The starting design is an antibody Fv modelled against a PadR family transcriptional regulator from Desulfurococcus. All structures and binding effects described here are computed estimates that experiments would have to confirm.

The target sequence, possibly one domain of the protein: MQLDEHEVARTRLLTAPSRMLVLMHLGARRKVDFIRAGLGAGTIYYNLILLEKAGLVRKSGNEYRLTSKGRKLAEALYGFLLKAKEILGDTTLQE

The starting design: VH: QVQLVQSGAEVKKPGASVKVSCKASGYTFIDSYINWVRQAPGQGLEWMGEIYPLPGQTYYDEKFQGRVTMTRDTSISTAYMELSRLRSDDTAVYYCARTMTLSGGSPEYWGQGTTVTVSS VL: DIQMTQSPSFLSASVGDRVTITCRASQSVNSWLAWYQQKPEKAPKRLIYKASNLESGVPSRFSGSGSGTEFTLTISSLQPEDFATYYCQQSLDDPYTFGQGTKLEIK

Predicted structure:
């Protein structure tokens, strides 16, 4: 079982910075990757700053990468979403 | 019954490259990191880096940055480590090892090792 | 990089002895520490993960303790099959460094 980037970007079970960590675990590296997944530009800008200050993300040129601590958190969050999808069938909680 | 089976021993000249394969079975290949760890004769263990097979993201020790390339082929559940511009001090046993997600960040399952000998 | 220093580097002991091996980190690794056993010409085998969790199938005479910068592997009653080299490894920050090893031999 896997989650695609749109499922992750739209989940109501995680806050935006947590969704961004999971998207980076799935391969997002540039701001455009988050936009393509469905996140707003303002949300992306604010939360990349927050995640970098928290030591979870590192900027390298025009790309962003998970730190070792960021990877550990992103893995846990991805596992949570996989379990949530198993239990609920859908993590967007539409309504 | 997790298994990691590595390619056979290699003898190389200085300046050459080596590519070691690691075929995984008994688990979902794309859900775990593959680590590469080496051990020079009579020496301790040295972590080289790791790859997450989907999307293929790699993380290398800076000592090897520029000389090491870790890749995978998800269709055959196989990881690869290529080390270029070999020197005699690259002579070692090279291990692949799996780190399960959520299991503590250290590898539990190890391949049998691949001996690489670099001699002039 | 986080440096991992084991002590002692070499230990001679008799069957039945209690053995203690210490691993020190140059900065806190919280509980992200594992212990491995390696016999000659074999791959390492993980014994302990997250500082104190015993791996399935590992005898209960093995135990791990510690957090932060100082960790201990204890073998409560040494058996003939326990003569090997032991390594600690931190996995909080890459590179995921190993200690230099402790070779445990028969006295």
């Amino acid at each position: 079982m896997q989650l695609d980037e749109h499922e992750v970007a739209r989940t109501r079970l995680l806050t935006a910075p947590s969704r961004m960590l999971v998207l980076m675990h799935l391969g997002a590296r540039r701001k455009v990757d988050f936009i393509r997944a469905g996140l707003g530009a303002g949300t992306i800008y604010y939360n990349l700053i927050l995640l970098e200050k928290a030591g979870l993300v590192r900027k390298s040129g025009n790309e962003y990468r998970l730190t070792s601590k960021g990877r550990k958190l992103a893995e846990a969050l991805y596992g949570f979403l996989l379990k949530a999808k198993e239990i609920l069938g859908d993590t967007t909680l539409q309504e | 019954q997790v298994q990691l089976v590595q390619s056979g021993a290699e003898v190389k000249k200085p300046g050459a490259s080596v590519k070691v394969s690691c075929k995984a079975s008994g688990y979902t290949f794309i859900d775990s990191y593959i680590n590469w760890v080496r051990q020079a004769p009579g020496q301790g263990l040295e972590w080289m880096g790791e790859i997450y097979p989907l999307p293929g993201q790699t993380y290398y020790d800076e000592k090897f940055q520029g000389r090491v390339t870790m890749t995978r082929d998800t269709s055959i559940s196989t990881a690869y480590m290529e080390l270029s511009r070999l020197r005699s001090d690259d002579t070692a046993v090279y291990y692949c090892a799996r780190t399960m997600t959520l299991s503590g960040g250290s590898p539990e399952y190890w391949g049998q090792g691949t001996t690489v000998t670099v001699s002039s | 990089d986080i440096q991992m220093t084991q002590s002692p580097s070499f230990l001679s002991a008799s069957v039945g002895d209690r053995v203690t091996i210490t691993c020190r980190a140059s900065q806190s690794v919280n509980s992200w520490l594992a212990w491995y056993q390696q016999k000659p010409e074999k791959a390492p085998k993980r014994l302990i993960y997250k500082a104190s969790n015993l791996e399935s199938g590992v005898p209960s005479r093995f135990s791990g303790s510690g957090s932060g910068t100082e960790f201990t592997l204890t073998i409560s009653s040494l058996q003939p099959e326990d003569f090997a080299t032991y390594y600690c490894q931190q996995s909080l920050d890459d590179p995921y460094t190993f200690g230099q090893g402790t070779k445990l031999e028969i006295k």

HC and LC denote the binder's heavy and light chains, each numbered sequentially rather than by an antibody scheme.

The Fv sits against a charged target helix carrying Ser68, Lys69, Arg71, Lys72 and Glu75. HC Glu50 and LC Asp94 form salt bridges with target Arg71, HC Tyr33 and HC Thr101 meet target Glu75, and the light chain's CDR loops gather around target Lys72. CDR-H2 also reaches a neighbouring patch around target His25, Leu26 and Gly27. Each mutant is compared with the template, the best design up to that point.

## LC p.Asp94Gln

LC Asp94, in CDR-L3, pairs with target Arg71 and hydrogen-bonds to target Ser68. Predicted affinity following p.Asp94Gln turns out lower, and the template stays. The mutant has no reliable pose from which to read new contacts. Glutamine is polar but neutral, so the likely cost is the lost attraction to the arginine.

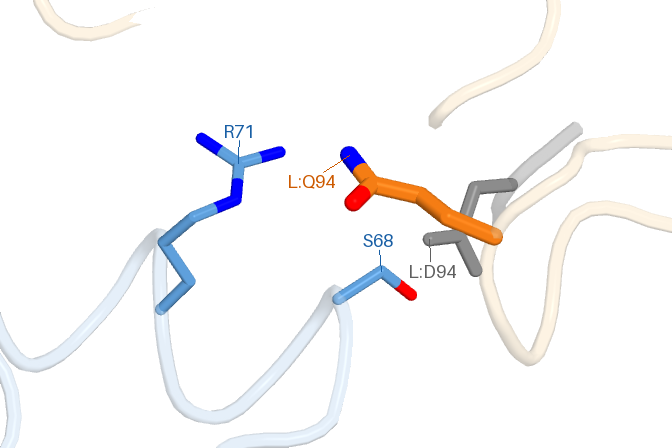
LC p.Asp94Gln, with the old side chain in gray, the new one in orange, and target Ser68 and Arg71 in blue. The close-ups each come from a single predicted structure, whose polar contacts are dashed; the text follows the consensus of the predictions, so the two can differ.

## LC p.Leu92Pro

In the same loop, LC Leu92 rests against target Lys69 and makes a backbone hydrogen bond with target Lys72. What p.Leu92Pro does to modelled binding is weaken it, so leucine remains. The mutant cannot be placed with confidence. Proline restricts the backbone and may bend the loop away from its hydrogen-bonding shape.

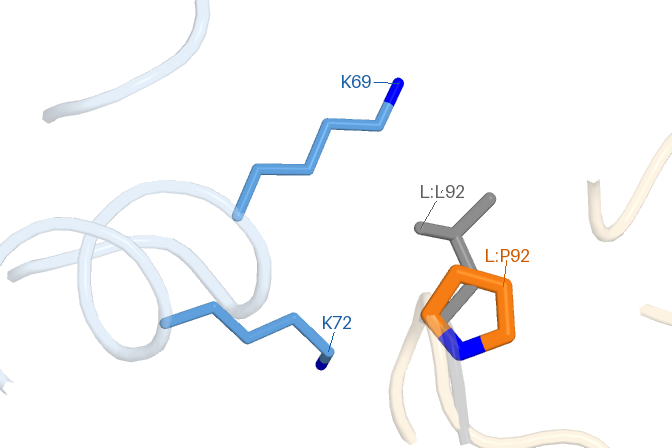
LC p.Leu92Pro laid onto the template's pose, with target Lys69 and Lys72.

## HC p.Thr99Arg

HC Thr99, in CDR-H3, has no consistent contact with the target. Swap in p.Thr99Arg and the Fv ends up a far stronger predicted binder, which becomes the template.

The arginine forms a salt bridge with target Glu75, which probably outweighs its closeness to the like charge of target Arg71. HC Tyr33 now also leans on target Arg71, and hydrogen bonding to target Ser68 passes from LC Asp94 to LC Leu92 and LC Tyr96.

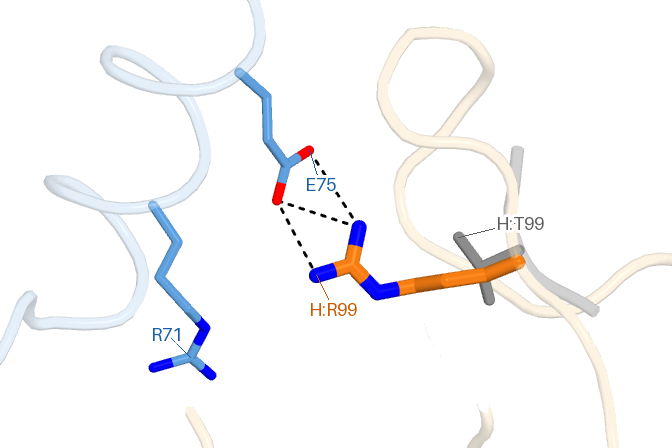
HC p.Thr99Arg with target Arg71 and Glu75.

## LC p.Tyr96His

LC Tyr96, in CDR-L3, lies against target Ser68 and hydrogen-bonds to it and to target Arg71. Computed affinity following p.Tyr96His turns out higher, and the mutation is carried forward.

Histidine keeps only the bond to target Ser68. LC Ser91 gains a backbone hydrogen bond with that serine and HC Tyr59 reaches target Leu66, while LC Leu92 loses its bond with target Lys72. The smaller ring may let the loops settle more comfortably against the helix.

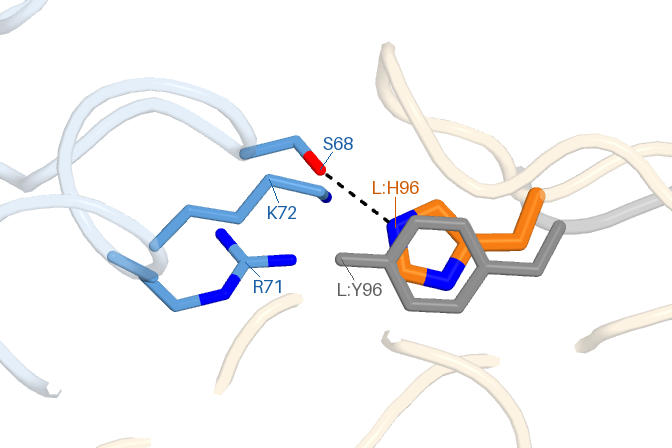
LC p.Tyr96His with target Ser68, Arg71 and Lys72.

## HC p.Tyr33Asp

HC Tyr33, in CDR-H1, lies across target Arg71 and Glu75 and hydrogen-bonds to the latter. What p.Tyr33Asp does to predicted binding is weaken it greatly, and it is set aside.

Aspartate removes the ring and puts a negative charge near target Glu75, both plausible penalties. CDR-H2 contacts also shift, with HC Tyr52 giving up its bond to target His25 and engaging target Arg71 and Glu75.

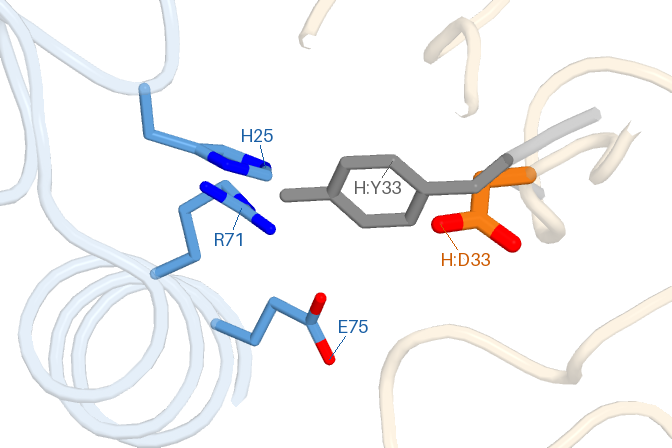
HC p.Tyr33Asp with target His25, Arg71 and Glu75.

## HC p.Leu54Trp

HC Leu54, in CDR-H2, only grazes target Gln2, Leu26 and Tyr78. With p.Leu54Trp swapped in, the Fv ends up a far weaker binder in the model, so the template holds. Tryptophan finds no lasting contact. Its bulk may not fit here, though losing such light contacts hardly explains so large a drop.

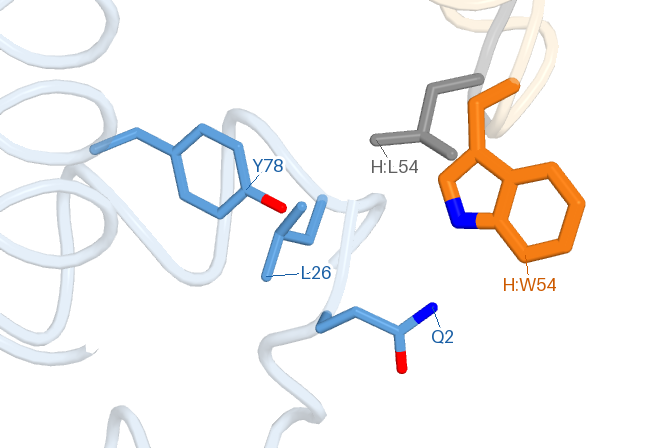
HC p.Leu54Trp with target Gln2, Leu26 and Tyr78.

## HC p.Glu50Ile

HC Glu50, in CDR-H2, forms a salt bridge with target Arg71. Predicted affinity following p.Glu50Ile turns out far lower, and glutamate is kept. No dependable pose emerges. A hydrophobic side chain cannot replace the ion pair, and it presumably leaves the arginine's charge poorly balanced, especially with HC Arg99 nearby.

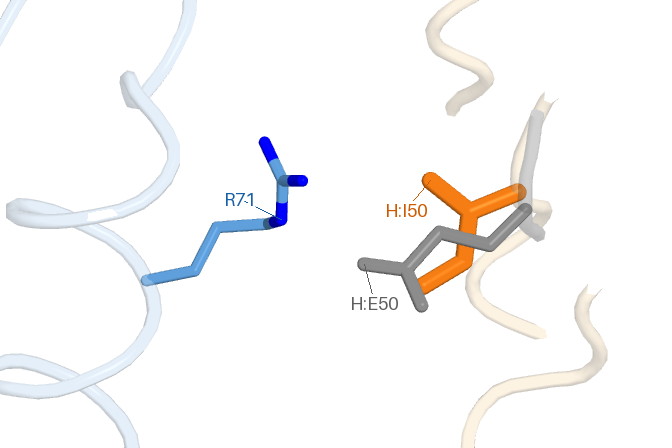
HC p.Glu50Ile laid onto the template's pose, with target Arg71.

## HC p.Leu54Ile

This mutation replaces HC Leu54, lightly touching target Gln2, Leu26 and Tyr78, with its isomer. What p.Leu54Ile does to computed binding is weaken it, so leucine stays. Isoleucine merely brushes target His25 instead. Taken with the tryptophan mutant, this suggests that leucine's shape matters beyond its hydrophobicity.

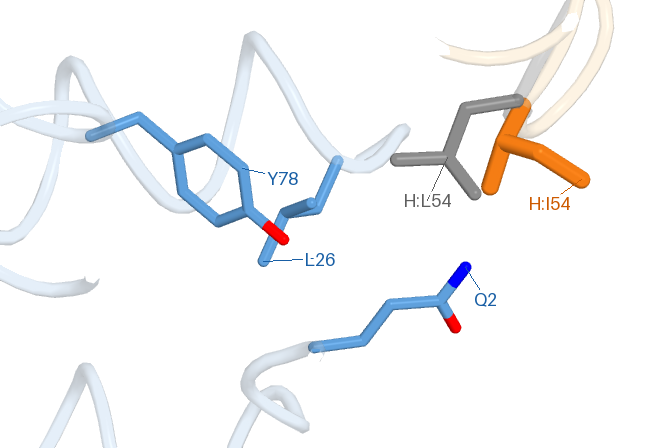
HC p.Leu54Ile with target Gln2, Leu26 and Tyr78.

## HC p.Tyr52Arg

HC Tyr52, in CDR-H2, sits against target His25 and hydrogen-bonds to it. Swap in p.Tyr52Arg and the Fv is predicted to bind far more weakly, leaving the template unchanged.

Arginine preserves these interactions and adds a bond to the histidine's backbone, so the contacts do not explain the result. Confining a long, charged side chain may cost more than its bonds repay.

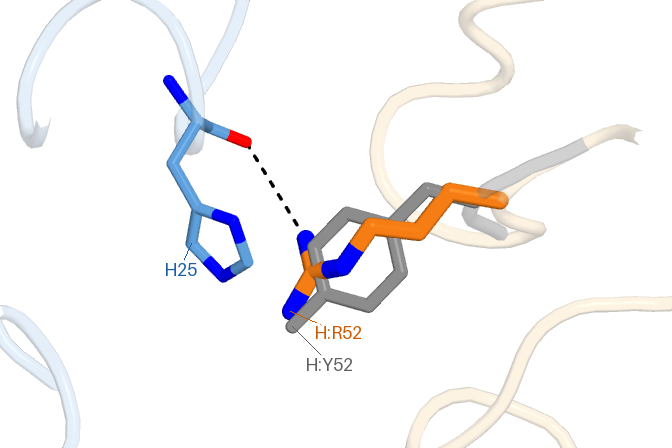
HC p.Tyr52Arg with target His25.

## LC p.Asp94His

In the current template, the contact left to LC Asp94 is its salt bridge with target Arg71. Modelled affinity following p.Asp94His turns out far lower, and the mutation is dropped. The pose is uncertain, but histidine, like glutamine, lacks the negative charge that probably helps hold the arginine.

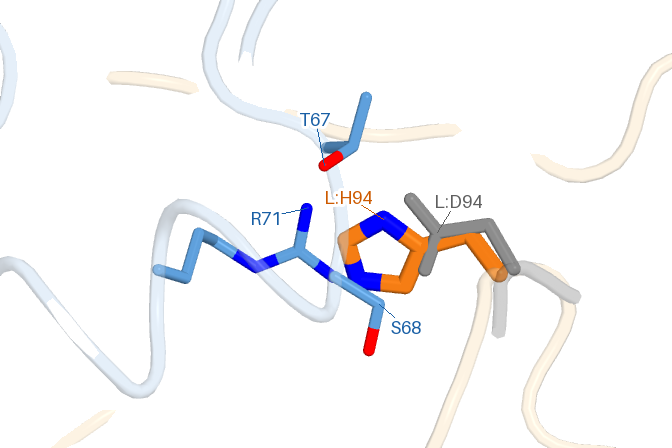
LC p.Asp94His laid onto the template's pose, with target Thr67, Ser68 and Arg71.

## HC p.Tyr52Asn

Here a small amide replaces HC Tyr52, which touches and hydrogen-bonds to target His25. What p.Tyr52Asn does to predicted binding is strengthen it, and this mutant becomes the template.

Asparagine bonds to the histidine's side chain and backbone, as arginine does, but is short and neutral, which may make those bonds cheaper to form. Hydrogen bonding to target Glu75 moves from HC Tyr33 to HC Thr101, and HC Leu102 loses its packing against target Glu75 and Ala76.

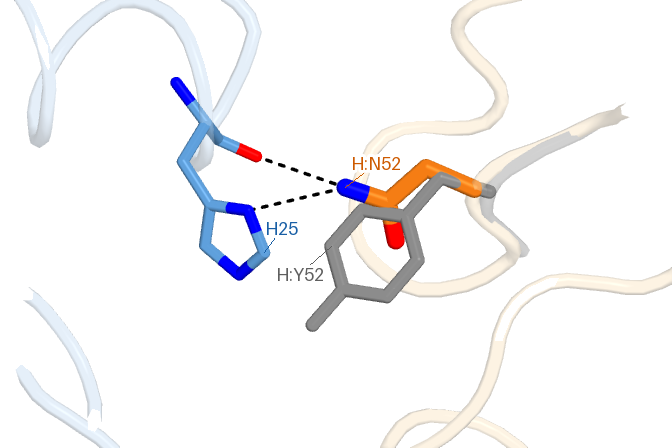
HC p.Tyr52Asn with target His25.

## LC p.Asp94Thr

LC Asp94, still paired with target Arg71, is exchanged for a polar residue of similar size. With p.Asp94Thr the Fv ends up a far weaker predicted binder, so aspartate remains. The model settles on no trustworthy placement. Glutamine, histidine and threonine differ in shape, which points to the missing charge as their shared problem.

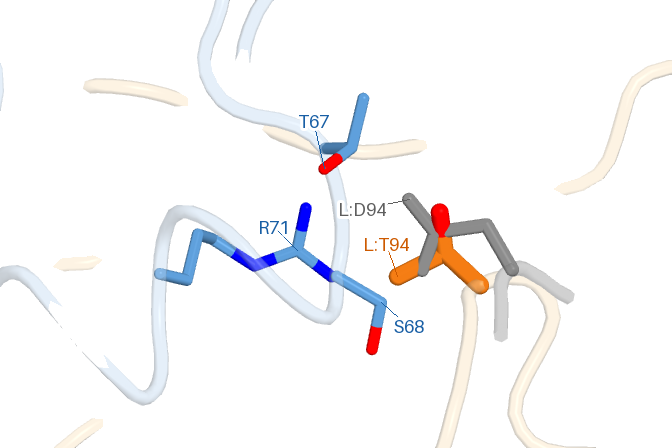
LC p.Asp94Thr laid onto the template's pose, with target Thr67, Ser68 and Arg71.

## HC p.Met100Leu

HC Met100, in CDR-H3, makes no sustained contact with the target. Computed affinity following p.Met100Leu turns out essentially unchanged, and the template keeps methionine. Leucine just skims target Glu75, apparently too lightly to matter.

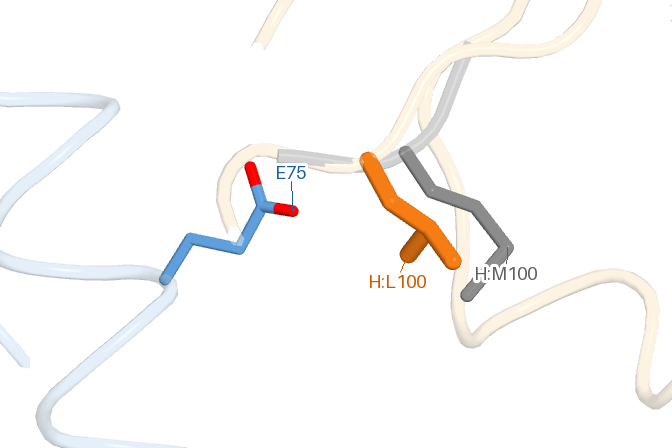
HC p.Met100Leu with target Glu75.

## HC p.Pro55Ser

HC Pro55, in CDR-H2, nestles against target Leu26 and Gly27, where a helix gives way to a loop. The predicted effect of p.Pro55Ser is to leave binding about as it is, and proline stays. Serine still meets target Leu26, suggesting that the ring and the glycine contact are dispensable.

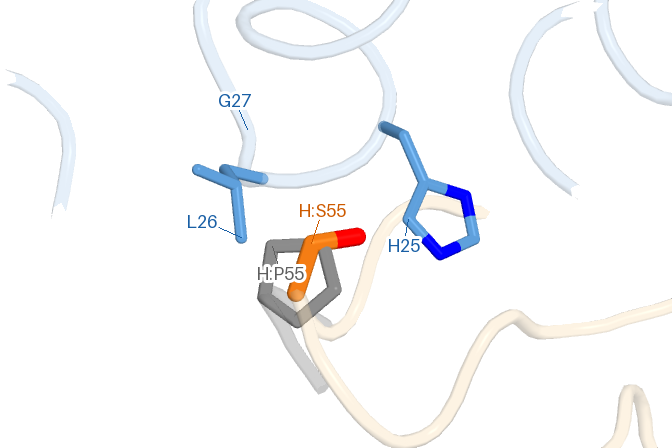
HC p.Pro55Ser with target His25, Leu26 and Gly27.

## HC p.Tyr33Phe

HC Tyr33 now rests on target Arg71 and Glu75 without a hydrogen bond. Swap in p.Tyr33Phe and the Fv is expected to bind much like the template, which is retained. Phenylalanine covers the same residues. Read alongside the aspartate mutant, this implies that the ring is useful and the hydroxyl optional.

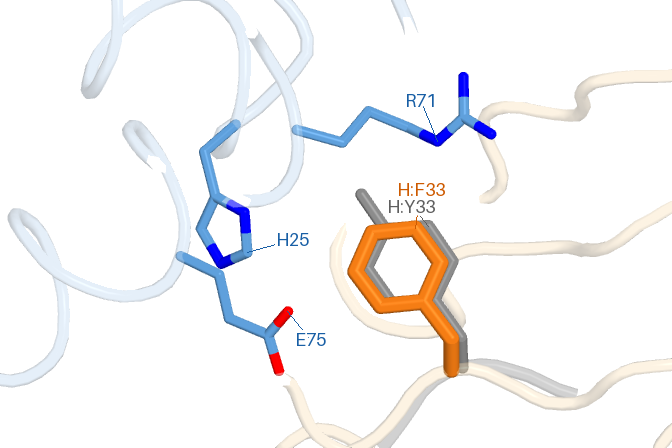
HC p.Tyr33Phe with target His25, Arg71 and Glu75.

## HC p.Thr58Ala

HC Thr58, in CDR-H2, makes a backbone hydrogen bond with target Arg65. Predicted affinity following p.Thr58Ala turns out about the same, and the mutation is not adopted. Alanine keeps the bond, presumably because it does not depend on the threonine side chain.

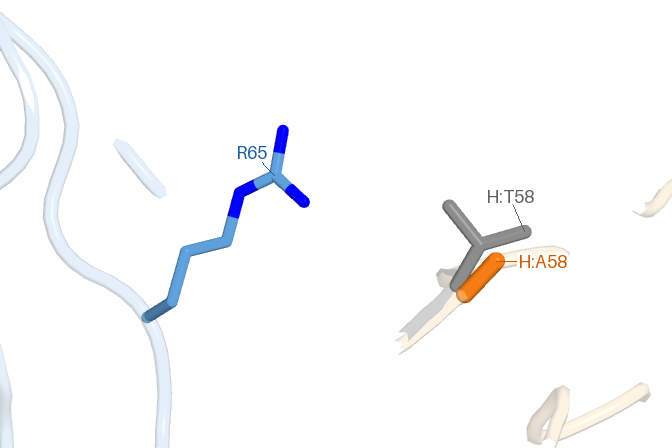
HC p.Thr58Ala with target Arg65.

## HC p.Tyr59Ala

The adjacent HC Tyr59 presses against target Leu66 and Arg71. In the model, p.Tyr59Ala leaves binding roughly as it is, so the template stands. Alanine scarcely reaches target Arg71, and HC Gln57 shifts from target Arg65 to Arg29. Either the ring contributes little or that shift compensates; the contacts do not settle which.

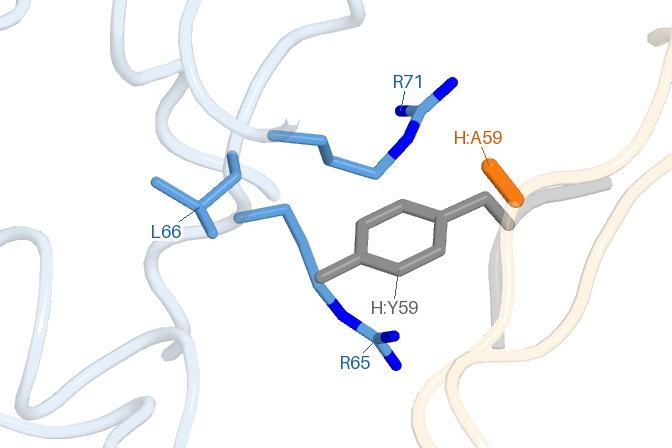
HC p.Tyr59Ala with target Arg65, Leu66 and Arg71.

## HC p.Asn52Leu

HC Asn52 hydrogen-bonds to the side chain and backbone of target His25. Swap in p.Asn52Leu and the Fv ends up a weaker predicted binder, so asparagine stays.

Leucine makes only glancing contact with the histidine, and the bond to target Glu75 reverts from HC Thr101 to HC Tyr33. Since leucine resembles asparagine in shape, the missing polar group is the likely cause.

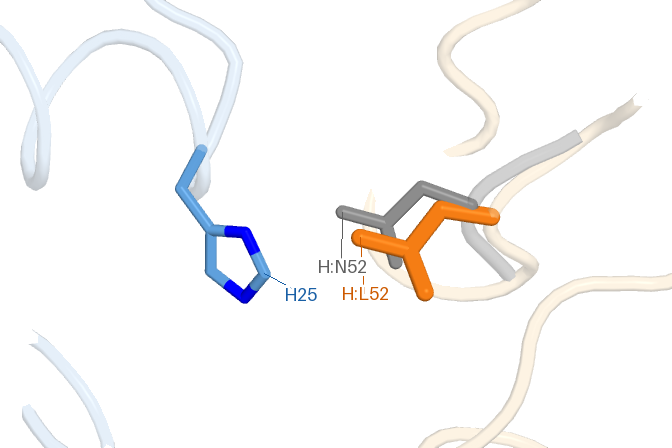
HC p.Asn52Leu with target His25.

## The resulting design

The best design of the series combines HC p.Thr99Arg, LC p.Tyr96His and HC p.Tyr52Asn. It is predicted to bind far better than the start, and its interface is modelled with confidence.

Its sequence: VH: QVQLVQSGAEVKKPGASVKVSCKASGYTFIDSYINWVRQAPGQGLEWMGEINPLPGQTYYDEKFQGRVTMTRDTSISTAYMELSRLRSDDTAVYYCARRMTLSGGSPEYWGQGTTVTVSS VL: DIQMTQSPSFLSASVGDRVTITCRASQSVNSWLAWYQQKPEKAPKRLIYKASNLESGVPSRFSGSGSGTEFTLTISSLQPEDFATYYCQQSLDDPHTFGQGTKLEIK

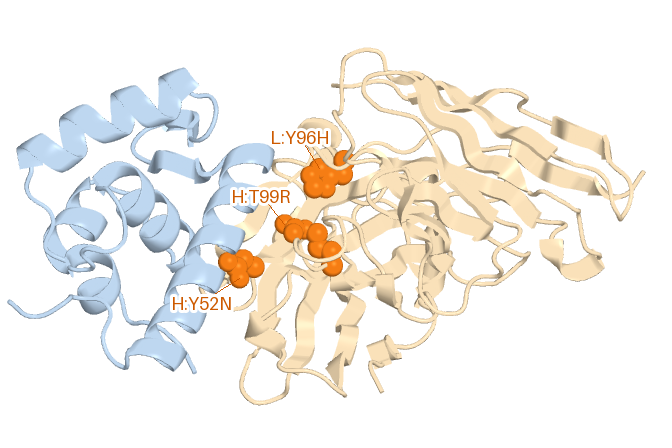
The final complex, with the target in pale blue, the binder in pale orange, and side chains that differ from the start as orange spheres.

## What this target wants

The predictions favor matching the charges on the target helix: acids at HC 50 and LC 94 for target Arg71, and arginine at HC 99 for target Glu75. An aromatic ring at HC 33, with or without a hydroxyl, suits the surface across those same target residues.

They also favor compact hydrogen-bonding residues over tyrosine at HC 52, where asparagine engages target His25, and at LC 96, where histidine engages target Ser68. Leucine is the preferred residue among those tried at HC 54, near target Leu26, although the contacts explain this poorly. HC 55, 58, 59 and 100 each tolerate the one substitution tested, which makes them reasonable places for further variation.

The changes to avoid, on these predictions, are removing either acid that faces target Arg71, putting an acid at HC 33 beside target Glu75, introducing proline at LC 92, using a bulky or β-branched residue at HC 54, and giving HC 52 a long cationic or purely hydrophobic side chain.